# Nanobody variants against a bacterial CoA-binding domain-containing protein

Target sequence: MTKQKKRESRMKHWQNPNDAELSELLRSAKTIAVVGCSPKPERTSHQITAFLLGRGYHVIPVHPKADMILGQKAYPSLTDIPESVDIVNVFLRPELTPPIAKTSVAIGAGALWLQQGIINEEAWHIATVGGQTCIMDLCIAVMQRTLLH

Starting nanobody, numbered sequentially along the chain: QVQLVESGGGLVQAGGSLRLSCAASGRIRYMLYMGWYRQAPGKQRELVAAINFLGITRYGDFVKGRFTISRGNAKNTVYLQMNSLSVEDTAVYYCAADASMDTSFDAFLRGEAGYWGQGTQVTVSS

In silico complex, binder last:
Amino acid sequence: MTKQKKRESRMKHWQNPNDAELSELLRSAKTIAVVGCSPKPERTSHQITAFLLGRGYHVIPVHPKADMILGQKAYPSLTDIPESVDIVNVFLRPELTPPIAKTSVAIGAGALWLQQGIINEEAWHIATVGGQTCIMDLCIAVMQRTLLH
Amino acid sequence: QVQLVESGGGLVQAGGSLRLSCAASGRIRYMLYMGWYRQAPGKQRELVAAINFLGITRYGDFVKGRFTISRGNAKNTVYLQMNSLSVEDTAVYYCAADASMDTSFDAFLRGEAGYWGQGTQVTVSS
């Protein structure tokens, strides 16, 4: 087995919410924080942020240095956000996600959503032990577009 | 282990139409970018059409409204409807795709794709 297959095997008990549960999450959410949102228009995280704004969500970019992304005030960290967050959507390398999961639980966010290609067992455990819905390896924009017409 | 499999190529008379299909096999949840490139003998490979995960499309200048790219809903299958074909459209047509969050649509439009099909021949006779 390759290293990737061994990692996937160790995470056999991880399951994403089903389509009905994802649909309800996306329908009920109002505020989405995008961690690792790029200020560069050509980057996928920027384009996903623009998509979510166009679908009517209140989107809060999180970026270490930018003050404003897509007309939205950006914050250096999740703890700097002065309002409730329903979904924390993460575009960081997998090894950087456990601290984000801890912070997401600490601020009382409704769900942690690791973007497509991002899987981390520790982050998943932190979120679920903290009572937080956790999604990994799915694109929020694709799910929103396909599940909510 | 991901393969892109093209189909729908062949011989067609000028003014005719063809529909190309490409399906991804293997374990990829969703291709963020999919598209078609072509290469005629002695020419460089060029963009024909591309579509991103938001449904935004781009076409090579030579297409001039004759071709339409489309994608199966939430699937890793892409189509190219080619109408009003001319002899200058004779080429091998390649499916291209990318699933990485670390790239961009602009990079994909420049030919930086993670996956390439083997190609399907389109021959337009006068």
């Amino acid at each position: 087995m390759t290293k990737q297959k061994k990692r996937e095997s160790r995470m056999k008990h991880w399951q994403n919410p089903n389509d009905a549960e994802l649909s309800e999450l996306l329908r009920s959410a109002k505020t989405i924080a995008v961690v690792g949102c790029s200020p560069k228009p050509e980057r996928t995280s920027h384009q996903i942020t623009a998509f979510l704004l166009g679908r009517g969500y209140h989107v809060i970019p999180v970026h270490p240095k930018a003050d404003m992304i897509l007309g939205q005030k950006a914050y250096p960290s999740l703890t700097d956000i002065p309002e409730s967050v329903d979904i924390v959507n993460v575009f960081l390398r997998p090894e950087l996600t456990p601290p984000i999961a801890k912070t997401s639980v600490a601020i009382g966010a409704g769900a942690l959503w690791l973007q497509q290609g991002i899987i981390n067992e520790e982050a998943w455990h932190i979120a679920t032990v903290g009572g937080q819905t956790c999604i990994m390896d799915l694109c929020i924009a694709v799910m929103q577009r396909t599940l909510l017409h | 282990q991901v393969q892109l499999v093209e189909s729908g190529g062949g011989l067609v008379q000028a003014g005719g139409s063809l529909r190309l299909s490409c399906a991804a096999s293997g374990r990829i949840r969703y291709m963020l970018y999919m598209g078609w490139y072509r290469q005629a003998p002695g020419k460089q490979r060029e963009l024909v059409a591309a579509i991103n995960f938001l449904g935004i499309t781009r076409y090579g200048d030579f297409v001039k409204g004759r071709f339409t790219i489309s994608r199966g809903n939430a699937k890793n299958t892409v189509y190219l409807q080619m109408n009003s074909l001319s002899v200058e459209d004779t080429a091998v047509y390649y499916c291209a795709a990318d699933a990485s969050m670390d790239t961009s649509f602009d990079a994909f439009l420049r030919g930086e794709a993670g996956y390439w099909g083997q190609g399907t021949q389109v021959t337009v006779s006068s």

All structures were computed, and every binding outcome was inferred from them rather than measured.

## Trial 1: Tyr30Val and Asn52Val

The variant assessed here combined Tyr30Val in CDR1 with Asn52Val in CDR2, and its predicted binding was far weaker than that of the starting design, which remained the baseline. Tyr30 had rested against target Val142 and formed a backbone hydrogen bond to target Gln116, while Asn52 had only grazed target Gln47. The variant could not be placed reliably, and neither replacement could be blamed alone.

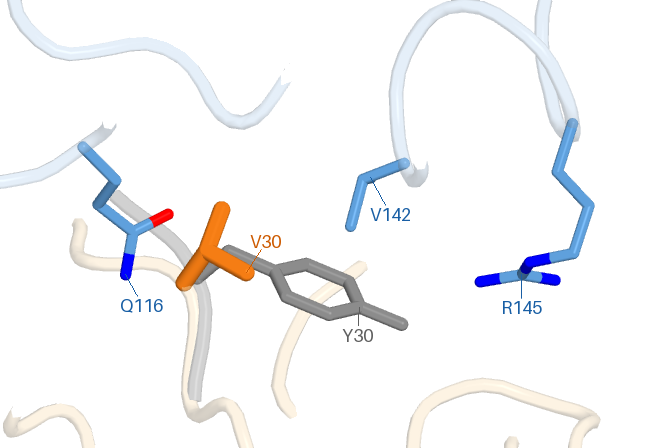
Tyr30Val laid onto the earlier pose, with the old side chain gray, the new one orange, and target Gln116, Val142 and Arg145 blue. Dashes in these pictures mark polar contacts in a single prediction; some don't hold up in repeat predictions, and the text doesn't count them.

## Trial 2: Leu54Thr

The Leu54Thr variant was predicted to keep roughly the baseline's affinity and was not carried forward. In CDR2, leucine had lain against target Gln47 and Phe51. The smaller threonine kept the Phe51 contact while binder Phe53 took up Gln47, which may have compensated.

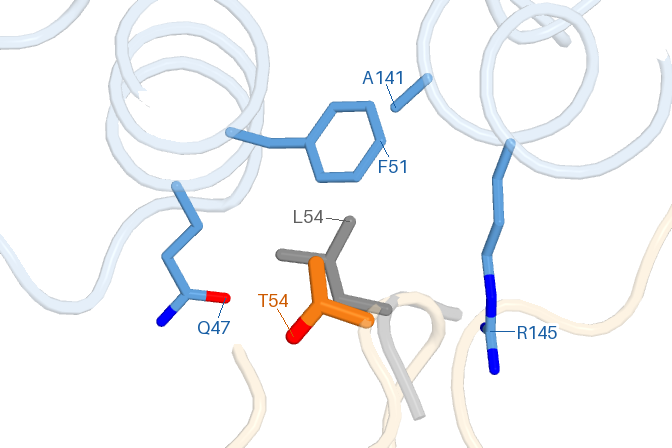
Leu54Thr beside target Gln47 and Phe51.

## Trial 3: Phe53Thr

As for Phe53Thr, the binder ended up with far worse predicted binding. The CDR2 ring had nestled among target Thr44, Ile48, Cys139, Ala141 and Val142, with a backbone hydrogen bond to target Arg145. Threonine was probably too small and polar to fill this largely hydrophobic patch, and no dependable pose emerged.

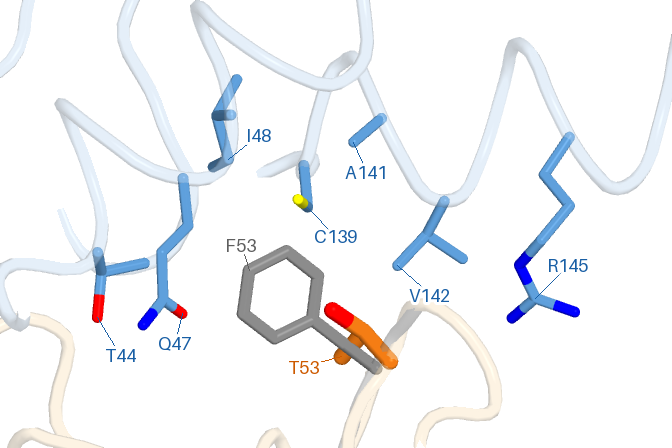
Phe53Thr laid onto the earlier pose, among target Thr44, Ile48, Cys139 and Val142.

## Trial 4: Met101Val

The Met101Val variant had modelled binding on par with the baseline and was not retained. In CDR3, methionine had touched target Thr44, Ile48, Phe91, Gln115, Gln116 and Cys139. Valine, shorter but still hydrophobic, lost Ile48 and Cys139 and kept the rest, which apparently sufficed here.

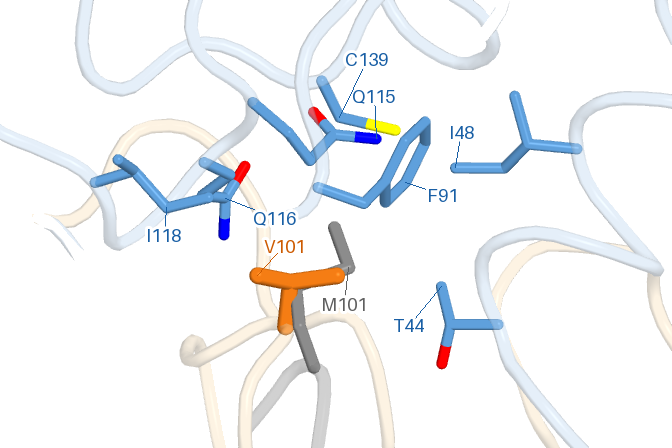
Met101Val among target Thr44, Ile48, Phe91, Gln115, Gln116 and Cys139.

## Trial 5: Tyr30Gly

The Tyr30Gly variant was expected to lose affinity, so tyrosine stayed. Glycine removed the ring that had met target Val142, and its flexibility may have loosened the backbone that bonded to target Gln116. The variant's placement was too uncertain to confirm either effect.

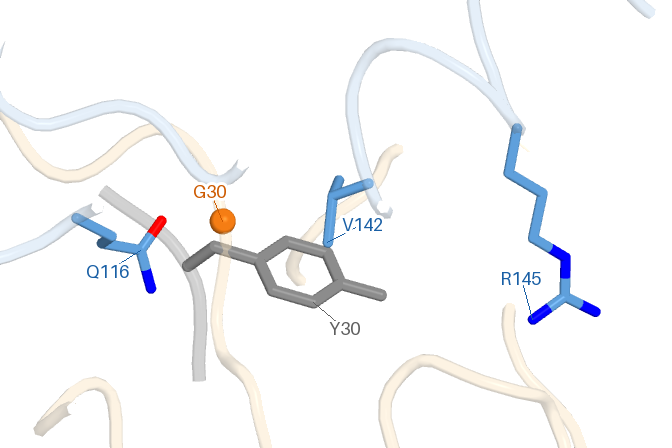
Tyr30Gly near target Gln116, Val142 and Arg145.

## Trial 6: Gly55Leu

With Gly55Leu, the binder was predicted to bind better and became the baseline. Glycine had made no lasting contact from this CDR2 position, whereas leucine leaned on target Arg145, plausibly using the nonpolar stretch of the arginine side chain.

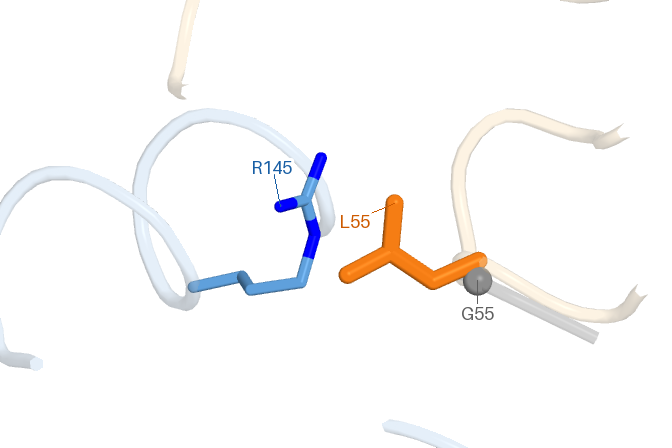
Gly55Leu beside target Arg145.

## Trial 7: Ser104Thr

The next variant carried Ser104Thr in CDR3, and its computed binding was stronger than the baseline's, so the replacement was kept. In the baseline, serine had only brushed target Glu42. Threonine packed against it, probably because its extra methyl group added surface without giving up the hydroxyl.

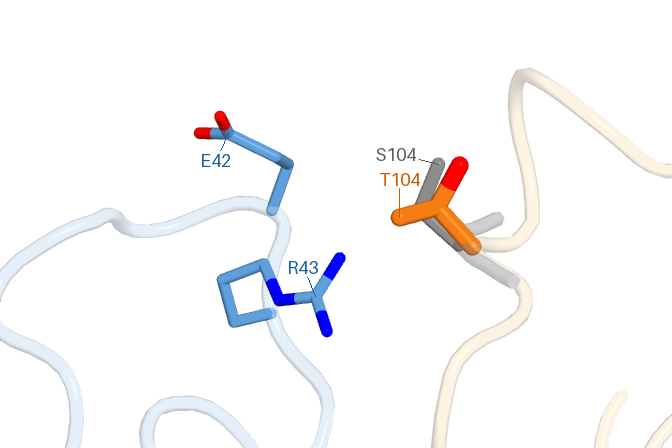
Ser104Thr beside target Glu42 and Arg43.

## Trial 8: Ala99Val

The Ala99Val variant was predicted to hold about the same affinity and was not adopted. The backbone hydrogen bond from this CDR3 position to target Gln116 survived the change of side chain. Binder Arg29 left target Leu138 to form a salt bridge with target Asp137, without evident net benefit.

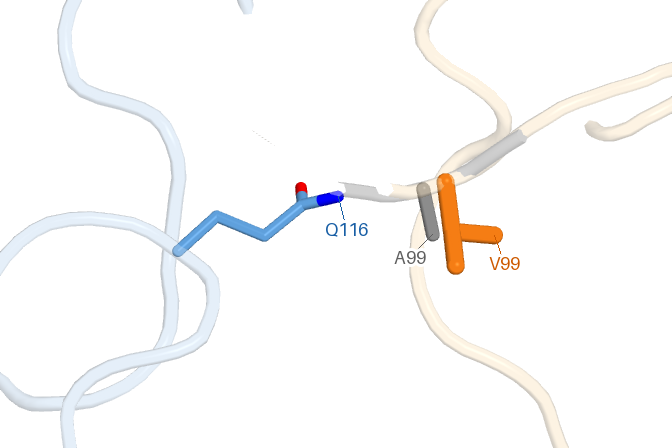
Ala99Val beside target Gln116.

## Trial 9: Phe53Thr

As for Phe53Thr, now alongside Leu55 and Thr104, modelled binding again ended up far worse. The ring had contacted target Thr44, Ile48, Cys139 and Val142, and without it the binder had no trustworthy placement. The retained replacements apparently could not substitute for this hydrophobic anchor.

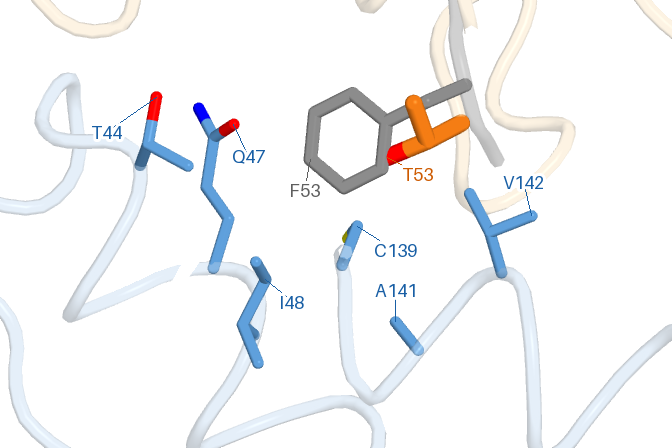
Phe53Thr among target Thr44, Ile48, Cys139 and Val142.

## Trial 10: Leu54His

The Leu54His variant had far weaker predicted binding than the baseline and was dropped. Leucine had sat against target Phe51, but the new contacts could not be established. Since polar threonine had been tolerated earlier, histidine's bulk or shape was a likelier cause than polarity alone.

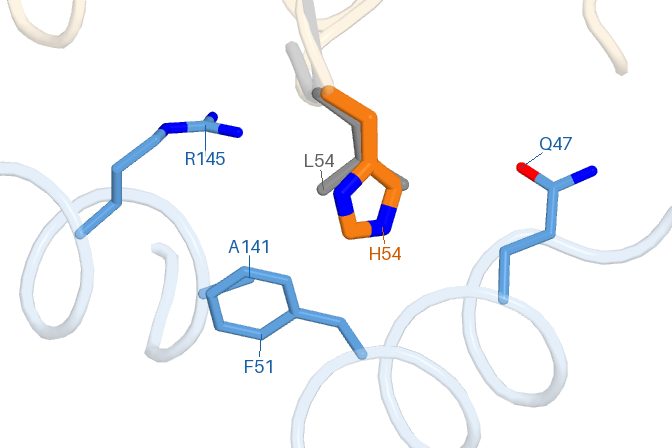
Leu54His near target Gln47 and Phe51.

## Trial 11: Ala99Glu

The Ala99Glu variant was predicted to gain affinity and became the baseline. The backbone hydrogen bond to target Gln116 persisted, while binder Arg29 traded target Leu138 for contact with target Gln116 and a salt bridge to target Asp137. That bridge had also appeared with Ala99Val, so it could not explain the gain alone. Glutamate's charge may have helped position Arg29, but the contacts left the cause open.

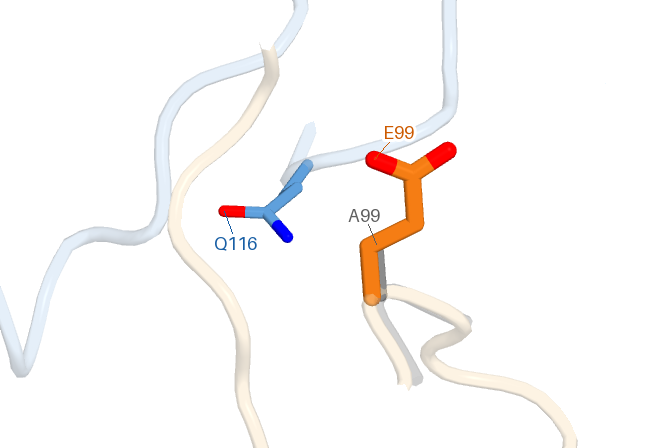
Ala99Glu beside target Gln116.

## Trial 12: Met101Val and Phe105Trp

With Met101Val and Phe105Trp together in CDR3, the binder was computed to bind worse, and neither was kept. Valine preserved the backbone hydrogen bond to target Thr44 and the contacts with target Gln115 and Gln116, but lost packing against target Thr44, Ile48 and Cys139. Position 105 had no consistent target contact before or after. Reduced packing may have mattered, but valine had been neutral earlier, so tryptophan could also have been responsible.

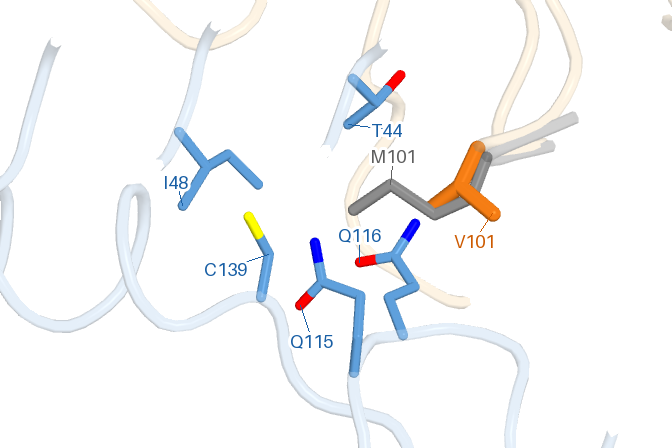
Met101Val among target Thr44, Ile48, Gln115, Gln116 and Cys139.

## Trial 13: Leu55Lys

The variant assessed here was Leu55Lys, and its modelled binding was far weaker than the baseline's. Lysine still touched target Arg145, but the binder's framework residue Ala74 lost contact with target Thr146. Placing a positive charge beside arginine was probably unfavorable, and leucine stayed.

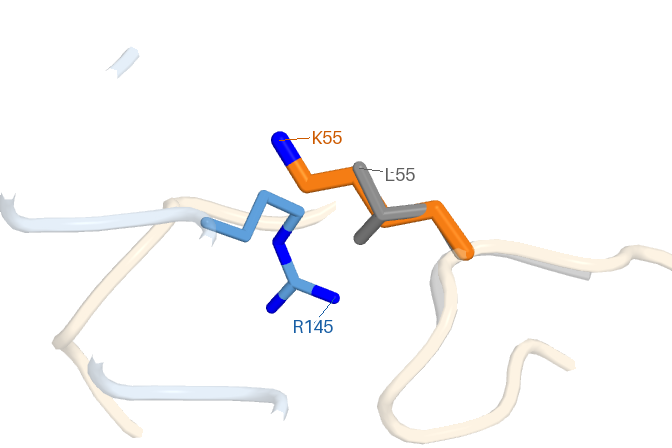
Leu55Lys beside target Arg145.

## Trial 14: Tyr30Gln and Met101Thr

The variant with Tyr30Gln and Met101Thr was expected to lose a great deal of affinity and was set aside. Tyr30 had engaged target Gln116 and Val142 and by now also hydrogen-bonded to target Arg145, while Met101 had covered the patch around target Thr44 and Ile48. No reliable pose was obtained. Both replacements removed hydrophobic surface, a plausible cause, but their effects could not be separated.

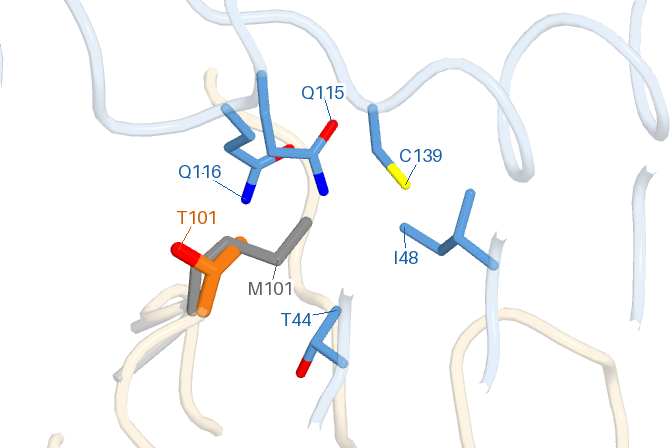
Met101Thr among target Thr44, Ile48, Gln115, Gln116 and Cys139.

## Trial 15: Leu32Tyr and Glu112Arg

As for Leu32Tyr in CDR1 with Glu112Arg in CDR3, predicted binding ended up better, and both entered the baseline. Leu32 had scarcely reached target Gln116. Tyrosine, longer and able to hydrogen-bond, packed against target Thr44 and Gln116 and bonded to target Gln115 and the Gln116 backbone. Position 112 made no steady contact in either form.

Binder Asn73 also gained a backbone hydrogen bond to target Arg145, Glu99 lost its bond to target Gln116, and Met101 exchanged target Gln115 and Gln116 for Ile118. The contacts pointed to tyrosine, but no variant isolated its contribution.

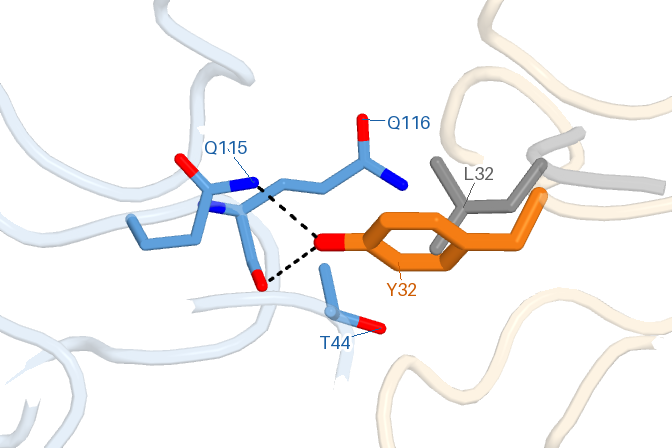
Leu32Tyr among target Thr44, Gln115 and Gln116.

## Trial 16: Leu55Trp

The Leu55Trp variant had weaker computed binding than the baseline and was not kept. Tryptophan still lay against target Arg145, but binder Tyr30 and Asn73 lost their hydrogen bonds to that arginine. The large ring may have disturbed this network, at a cost that a new contact between binder Met101 and target Phe91 did not offset.

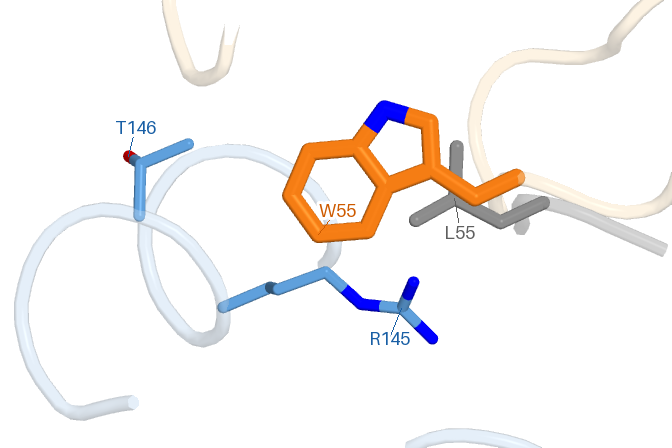
Leu55Trp beside target Arg145 and Thr146.

## The resulting design

The best design came from trial 15 and carried Leu32Tyr, Gly55Leu, Ala99Glu, Ser104Thr and Glu112Arg. It was predicted to bind far better than the start, with a confidently modelled interface.

Final sequence: QVQLVESGGGLVQAGGSLRLSCAASGRIRYMYYMGWYRQAPGKQRELVAAINFLLITRYGDFVKGRFTISRGNAKNTVYLQMNSLSVEDTAVYYCAADESMDTTFDAFLRGRAGYWGQGTQVTVSS

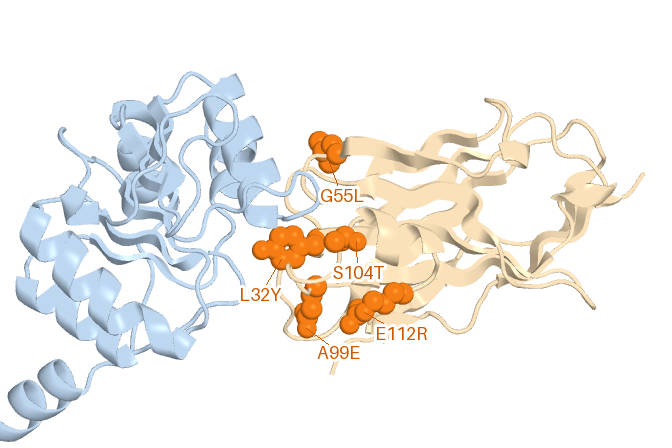
The whole final complex, with the target pale blue, the binder pale orange and the side chains that differ from the start as orange spheres.

## What the predictions favored

The predictions favored aromatic residues at the heart of the interface: Phe53 on the target patch of Thr44, Ile48, Cys139 and Val142, and Tyr30 against target Val142 and Arg145. Tyr32 added hydrogen bonds to target Gln115 and Gln116, though it was tested only with Arg112.

Around these, they favored a medium-sized hydrophobic residue at binder position 55 beside target Arg145, threonine at 104 against target Glu42, and glutamate at 99, with Arg29 paired to target Asp137. Binder position 54 accepted leucine or threonine. Methionine was the safer choice at 101, although valine was tolerated in the starting design.

The changes to avoid, by these predictions, were shrinking Phe53 or Tyr30, placing histidine at 54, and putting a positive charge or a bulky ring at 55.